# Fitting a nanobody to molybdenum cofactor biosynthesis protein B

How does a binder hold a surface that mixes exposed strand backbone, hydrophobic side chains and charges? This site on molybdenum cofactor biosynthesis protein B, from Bacillales, has all three, and any polar group buried there needs a partner to replace its water. All structures and outcomes here are computed by comparing predicted complexes, and none is measured.

Target sequence: MHHSNDVVHATIAIVTLSDTRTVAEDKSGQLIRQLIDDRHKVGSYTLIPDDPQLLTSNLLELVADPEIDVILCNGGTGMSKRDYTYATIKPLLDKELVGFGEQFRQQSYKEIGVKGLFSNAIAGTINETALFALPGSSNAVKLGMETFILPMLPHLLGELRK

Starting nanobody: EVQLVESGGGLVQAGGFLRLSCELRGSTFRSKGVAWFRQAPGKEREFVAGMTWQTKYGEFVKGRFTISRDNAKSTVYLQMSSLKPEDTAIYFCARLIYVGYDFPEEDVDYWGRGTQVTVSS

This is the structural model for those sequences.
């Protein structure tokens, strides 16, 4: 058990995918900022349209930034024609944390029934950078951040920094 | 320590041109927004040009100025042409943690000290 230091300070990049939101309207991005509060640092906040090429290029820039430990994406994970996030991220991952998506959907099912099966979420790593993608709703962000992401960061980042 | 260092300002005749440079020391522009702002005497600071995944210019400078960046050199440029006396101001380089549709000052994490541009009639 690796709990000799349970406190971790991470520099986090927030990526919101939306064709329509402004910064002021990005409630899920604002919630992510609130939930990481003073325990971590926001190193980047990116607001891009639902565009797979823009997402890919921005993610690769973030991975290349040695100051960024974690990328938290929200939005664009549904089943519509403009929902590219899941399909864009999956092939980019070096290693996928498959259990993250499974447990996220399980908890979503408990909360909203069969609609929870449409709650695509994915986690993994690219090189030494952790990457998470959540649906763009405030409820999905709250679930993902509070139940899964924030609690696992000390262990995950500890593994990546070996 | 992280510093933004502007250069290239000076005195120029109306209709002339200048190229401003902004070097970032101790960090990177990679995965960040970059922008130029300016402040004339007695006026509020205003947006001139910025670059994220897209490039934008203030209404008053459209067509006359060009922003560019060289991430390998950690440098941002502002090429200014067709300069007018109204362009006289201190020009500030800024790095933003925000990478999106606009360039809000509250998301600037580092400001340069500014470089004076003076355009004589």

Numbering is sequential along each chain. Substitutions are always in the nanobody, and each mutant is made from, and compared with, the best design so far.

## S31R + V99L

In CDR1, S31 touches target S44, E61, L62 and D65. In CDR3, V99 pairs its backbone with target Y45 and L47 and rests against T46. What will larger side chains do?

Computed binding goes down sharply, and no reliable complex emerges. Crowding is plausible, but at which position is unclear.

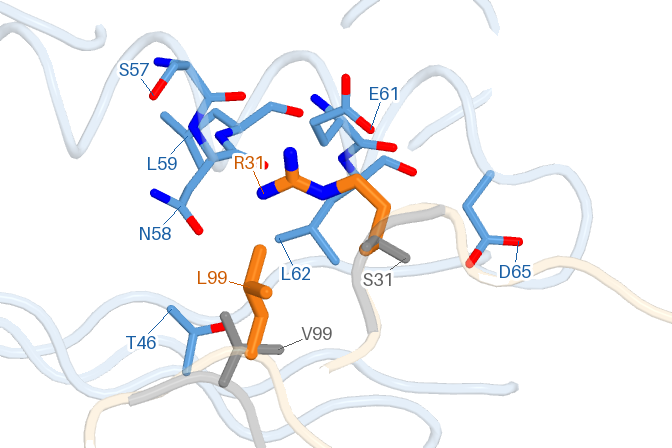
S31R + V99L laid onto the earlier pose near target T46, E61 and D65, with old side chains gray, new ones orange and target residues blue. In every panel, a dashed line is a polar contact in that particular model; the text follows the consensus of the predictions, so the two can differ.

## G100F

G100 only grazes target L47. Is there room for a ring?

Computed binding falls steeply, leaving the pose uncertain. This position may need glycine's small size or backbone freedom.

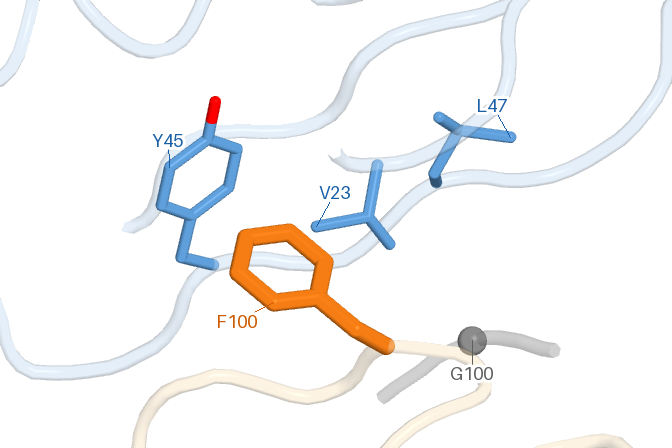
G100F with target V23, Y45 and L47.

## R30H + V99F

R30 forms a salt bridge with target E61 and touches A64, while V99 lies along the strand. How do two rings fare?

Computed binding goes down. F99 keeps the backbone pairing and reaches target I48, but H30 merely touches E61, and binder S27 and K32 lose their polar contacts. The weakened CDR1 may outweigh the added packing.

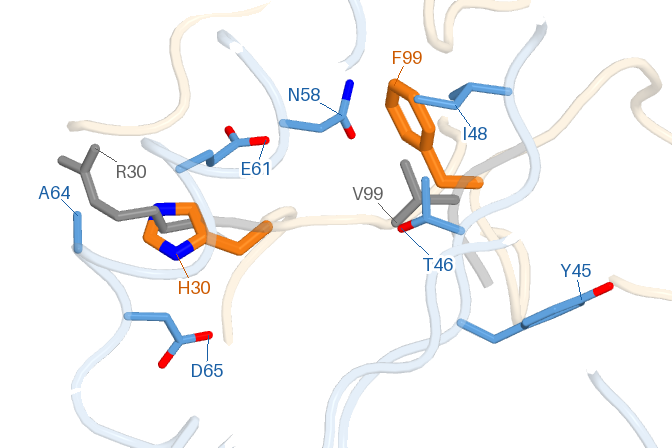
R30H + V99F with target T46, I48 and E61.

## I97L + G100R

I97 touches target G43 and pairs with the backbone of Y45; G100 sits by L47. What follows from an isomer swap and a new charge?

The result is a large drop in computed binding, with no dependable pose. Losing glycine is the likelier cause, given G100F.

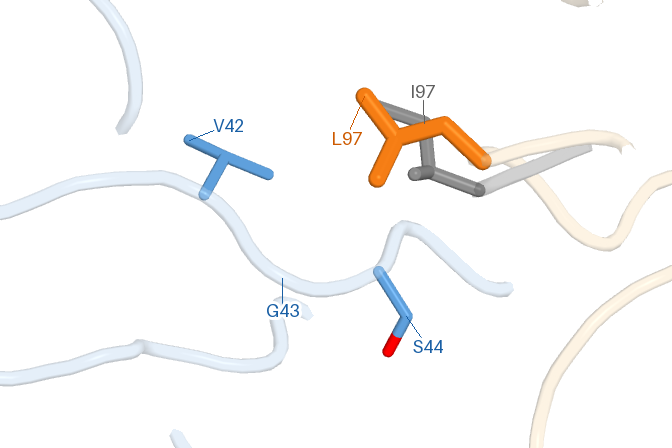
I97L with target V42, G43 and S44.

## I97L + D102E

I97 still lies against the target strand, and D102 brushes target V23. What if the same swap comes with a longer acid?

Computed binding goes up, and both substitutions are kept. L97 adds target S44, while binder K32 gains contacts with G43 and S44. S31 loses its bond to S44, and E102 finds no lasting partner. Leucine may fit better, though its effect is not isolated.

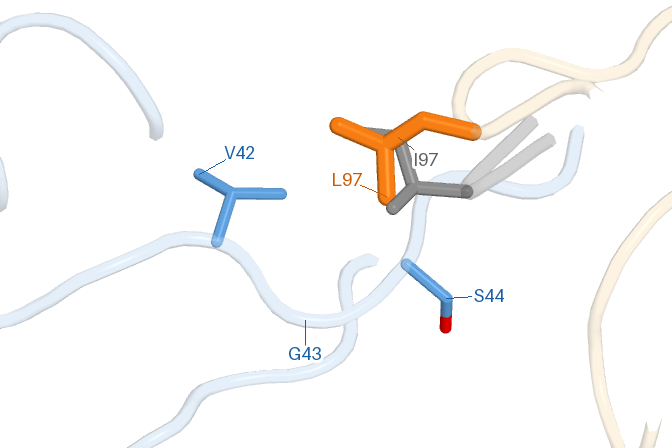
I97L with target V42, G43 and S44.

## S27Y + S31I

S27 hydrogen-bonds to target E67, and S31 touches L62. Do bulkier, less polar residues suit CDR1?

Down goes computed binding. Neither newcomer holds a contact, and binder K32 loses its bond to target G43, suggesting a poorer fit beside this acidic patch.

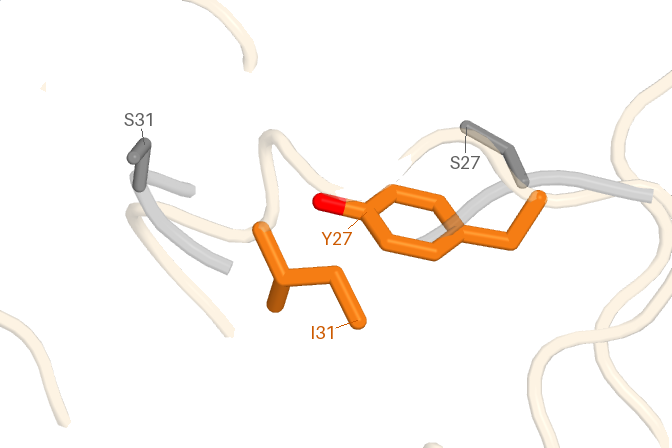
S27Y + S31I, with the old binder laid onto the new pose and no target residue close enough to draw.

## D107F

D107 began in a salt bridge with target R33 but now only skims V23. What happens when a ring replaces the charge?

Computed binding rises, and F107 is carried forward. It lies against target V23, R33 and Y45, while binder Y98 regains V23 and L47. The ring probably covers nonpolar surface that aspartate could not use.

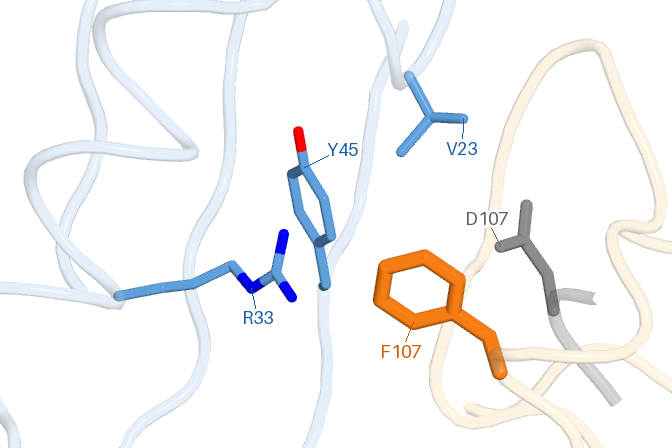
D107F with target V23, R33 and Y45.

## Y101F + P104E

Y101 hydrogen-bonds to the backbone of target S18 and touches L47 and P49. P104 lightly meets V23. Do the hydroxyl and the proline matter?

This mutant lowers computed binding. F101 keeps the packing without the bond, E104 makes no stable contact, and binder F107 loses target R33 and Y45. Proline may have helped to position that ring.

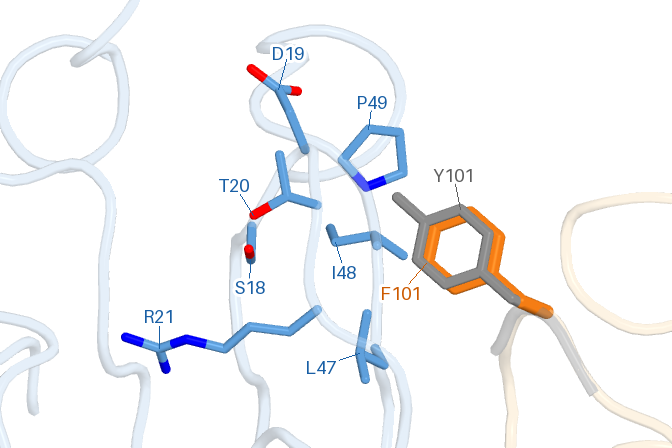
Y101F with target S18, L47 and P49.

## T28W + S31G

T28 hardly reaches target D65, whereas S31 again bonds to S44 and touches L62. What comes of enlarging one and trimming the other?

Computed binding declines. W28 meets target D65 and P66, and G31 bonds through its backbone to E61, but binder F107 again loses R33 and Y45. The CDR1 gains may come with a less favorable seating overall.

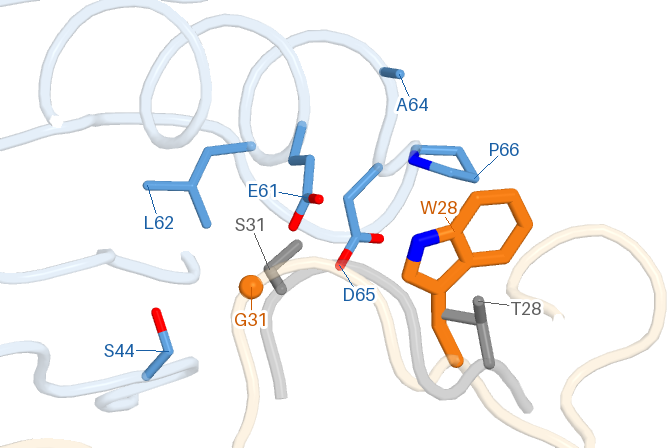
T28W + S31G with target E61, D65 and P66.

## K32H + L97I

K32 bonds to the backbone of target G43 and forms a salt bridge with D65. L97 contacts G43 and Y45. Can histidine and isoleucine do these jobs?

Computed binding goes down. I97 keeps leucine's contacts, but H32 is left with only a faint touch on G43 and D65. It probably lacks lysine's reach and charge.

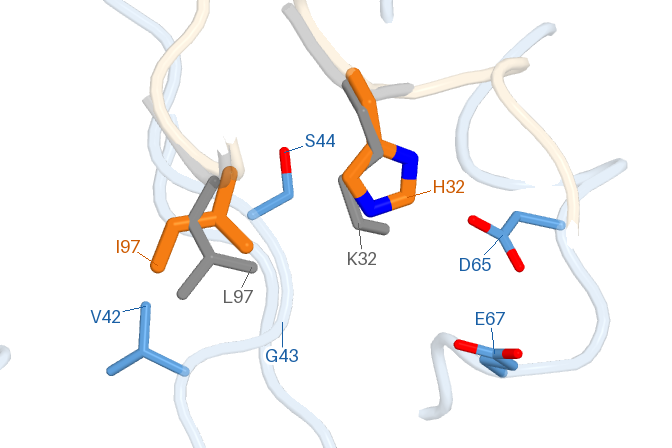
K32H + L97I with target G43, D65 and E67.

## V99W + E102L

V99 rests against target T46, and E102 now touches T22 and bonds to the backbone of V23. How does the site respond to more hydrophobic surface?

It responds with lower computed binding. W99 extends to target I48 and N58, but L102 loses both contacts, and binder S31, L97 and F107 each lose one. Tryptophan may displace its neighbors, and leucine's side chain cannot hydrogen-bond.

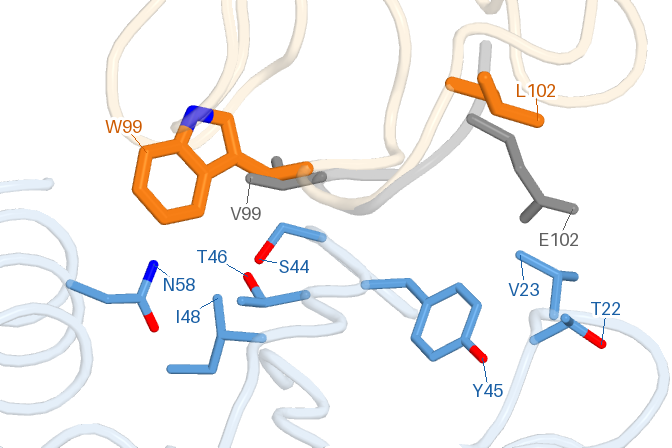
V99W + E102L with target V23, I48 and N58.

## S31R + W53Y

S31 contacts target S44 and L62. In CDR2, W53 bonds to the backbone of target L47 and covers I48, P49 and L54. What will arginine and a smaller aromatic do?

Computed binding plunges, and the binder cannot be placed reliably. Both S31R mutants behave this way, hinting that arginine is too long here despite the nearby acids.

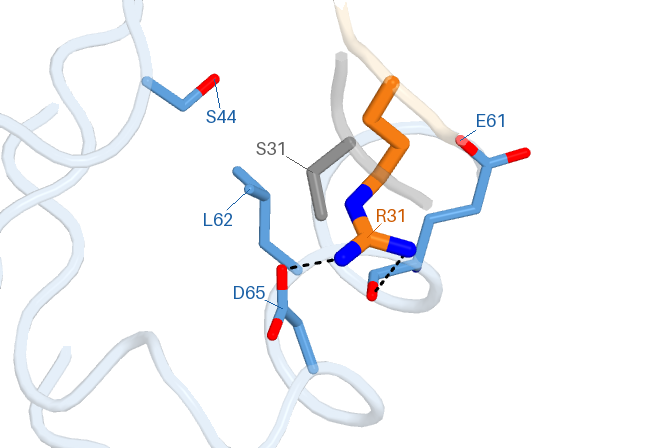
S31R with target S44, E61, L62 and D65.

## K32Y + F107V

K32 links target G43 and D65, while F107 covers V23, R33 and Y45. Does it matter which position carries a ring?

Computed binding goes down a long way. Y32 keeps the G43 bond without the salt bridge, and V107 loses the whole patch. Valine is probably too short, although the lost charge may contribute.

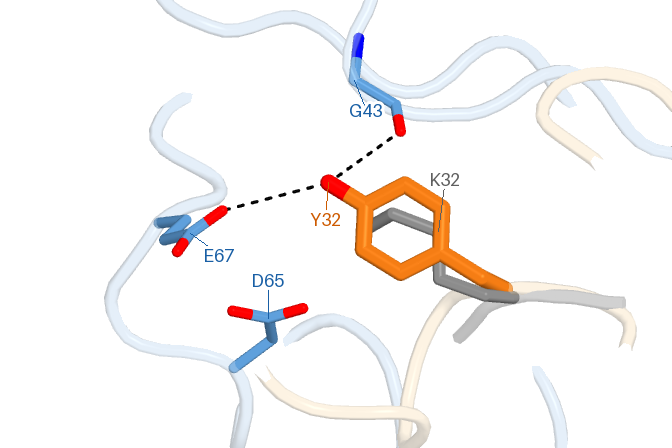
K32Y with target G43, D65 and E67.

## W53Y + E102F

W53 spans target L47, I48, P49 and L54, and E102 holds T22 and V23. How does tyrosine fare with this different companion?

Computed binding decreases. Y53 keeps the backbone bond but misses P49, and F102 makes no lasting contact. Either reduced coverage or the lost V23 bond could be responsible.

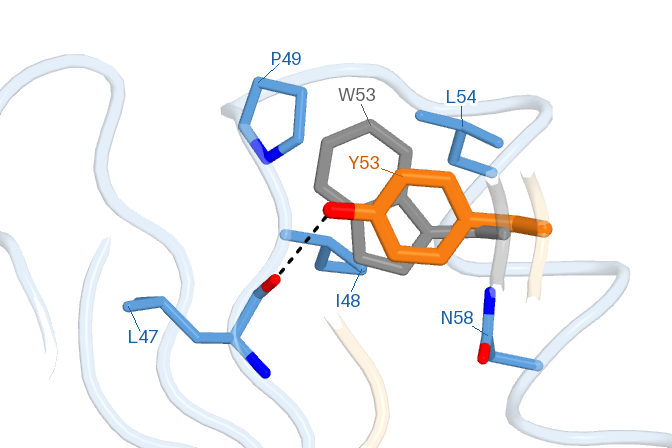
W53Y with target L47, I48, P49 and L54.

## S27R + G100H

S27 bonds to target E67, and G100 grazes L47. What does a positive charge near that acid bring, alongside histidine in CDR3?

Computed binding suffers a large fall. R27 does form a salt bridge with E67, and H100 reaches target V23 and L47, but binder Y101 loses its contacts. A side chain at 100 may distort the loop.

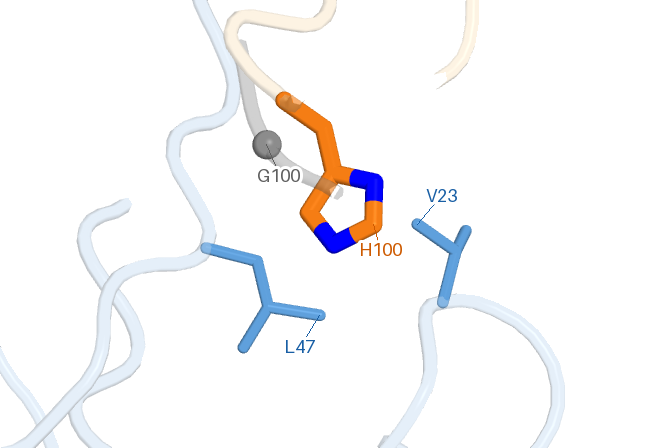
G100H with target V23 and L47.

## L97K + G100L

L97 contacts target G43 and Y45, with G100 beside L47. Can these positions take lysine and leucine?

Again computed binding goes down steeply. K97 loses the backbone pairing. L100 touches target V23, Y45 and L47, while binder Y98 and Y101 lose L47, so it seems to compete with its neighbors.

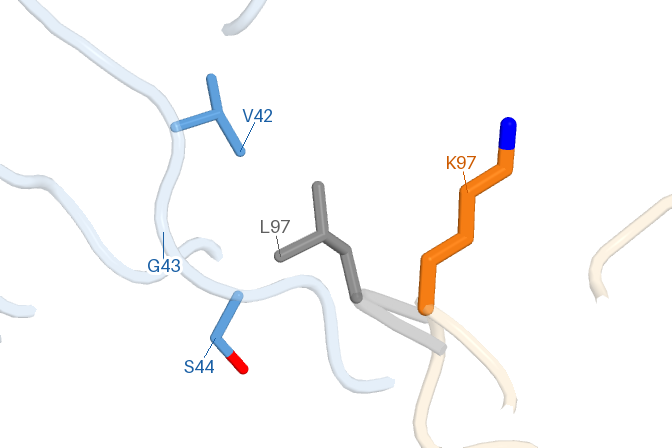
L97K with target V42, G43 and S44.

## Y98F + V99Q

Y98 lies against target V23, Y45 and L47, and V99 pairs with the strand beside T46. What does moving polarity between them do?

Computed binding goes up, so both substitutions stay. The contacts are unchanged and do not explain the gain. Phenylalanine may suit the nonpolar patch, or glutamine the polar T46.

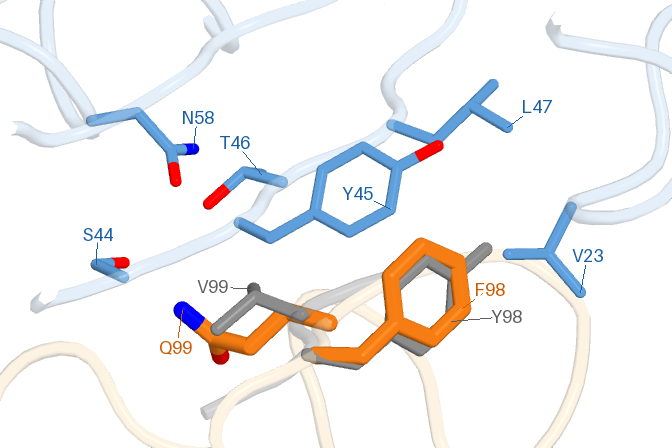
Y98F + V99Q with target V23, Y45, T46 and L47.

## S31N + Y101D

S31 bonds through its backbone to target S44, while Y101 bonds to S18 and touches L47. How do an amide and an acid fare?

Computed binding climbs, and this pair is retained. N31 keeps S44, adds hydrogen bonds to target D65 and the backbone of E61, and touches L62. Binder R30 and Q99 gain bonds to target A64 and T46. D101 has no persistent contact, so asparagine is the likelier contributor.

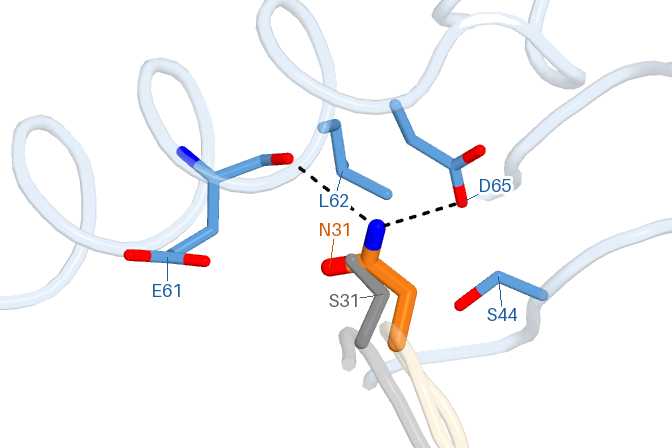
S31N with target S44, E61, L62 and D65.

## What this target wants

The best design overall carries S31N + I97L + Y98F + V99Q + Y101D + D102E + D107F. Its modelled interface is confident, and its computed binding is far above the start.

Final nanobody: EVQLVESGGGLVQAGGFLRLSCELRGSTFRNKGVAWFRQAPGKEREFVAGMTWQTKYGEFVKGRFTISRDNAKSTVYLQMSSLKPEDTAIYFCARLLFQGDEFPEEFVDYWGRGTQVTVSS

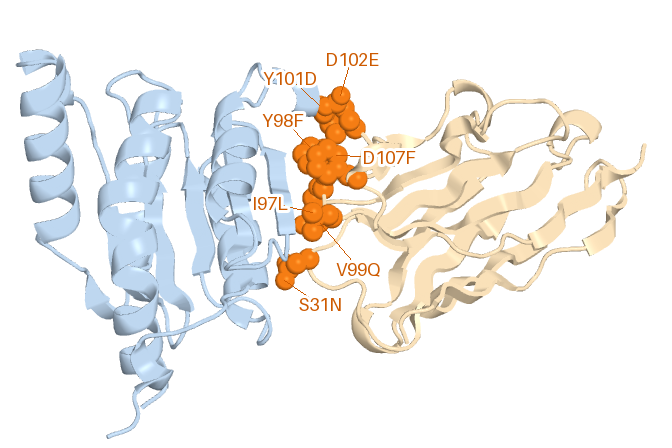
The final complex, with the target pale blue, the binder pale orange and changed side chains as orange spheres.

The predictions favor a CDR3 whose L97 and Q99 pair their backbones with the target strand at Y45 and L47. Binder F98 and F107 supply rings around target V23 and Y45, W53 covers target I48, P49 and L54, and E102 bonds to the backbone of target V23. CDR1 does best with polar residues, R30, N31 and K32, facing target G43, S44 and the region from E61 to D65.

They disfavor replacing G100, putting arginine at 31, shrinking the rings at 53 or 107, and placing large hydrophobic residues at 99 or 102. Most of these preferences are inferred from paired substitutions; only the cost of G100F and the benefit of D107F are seen alone.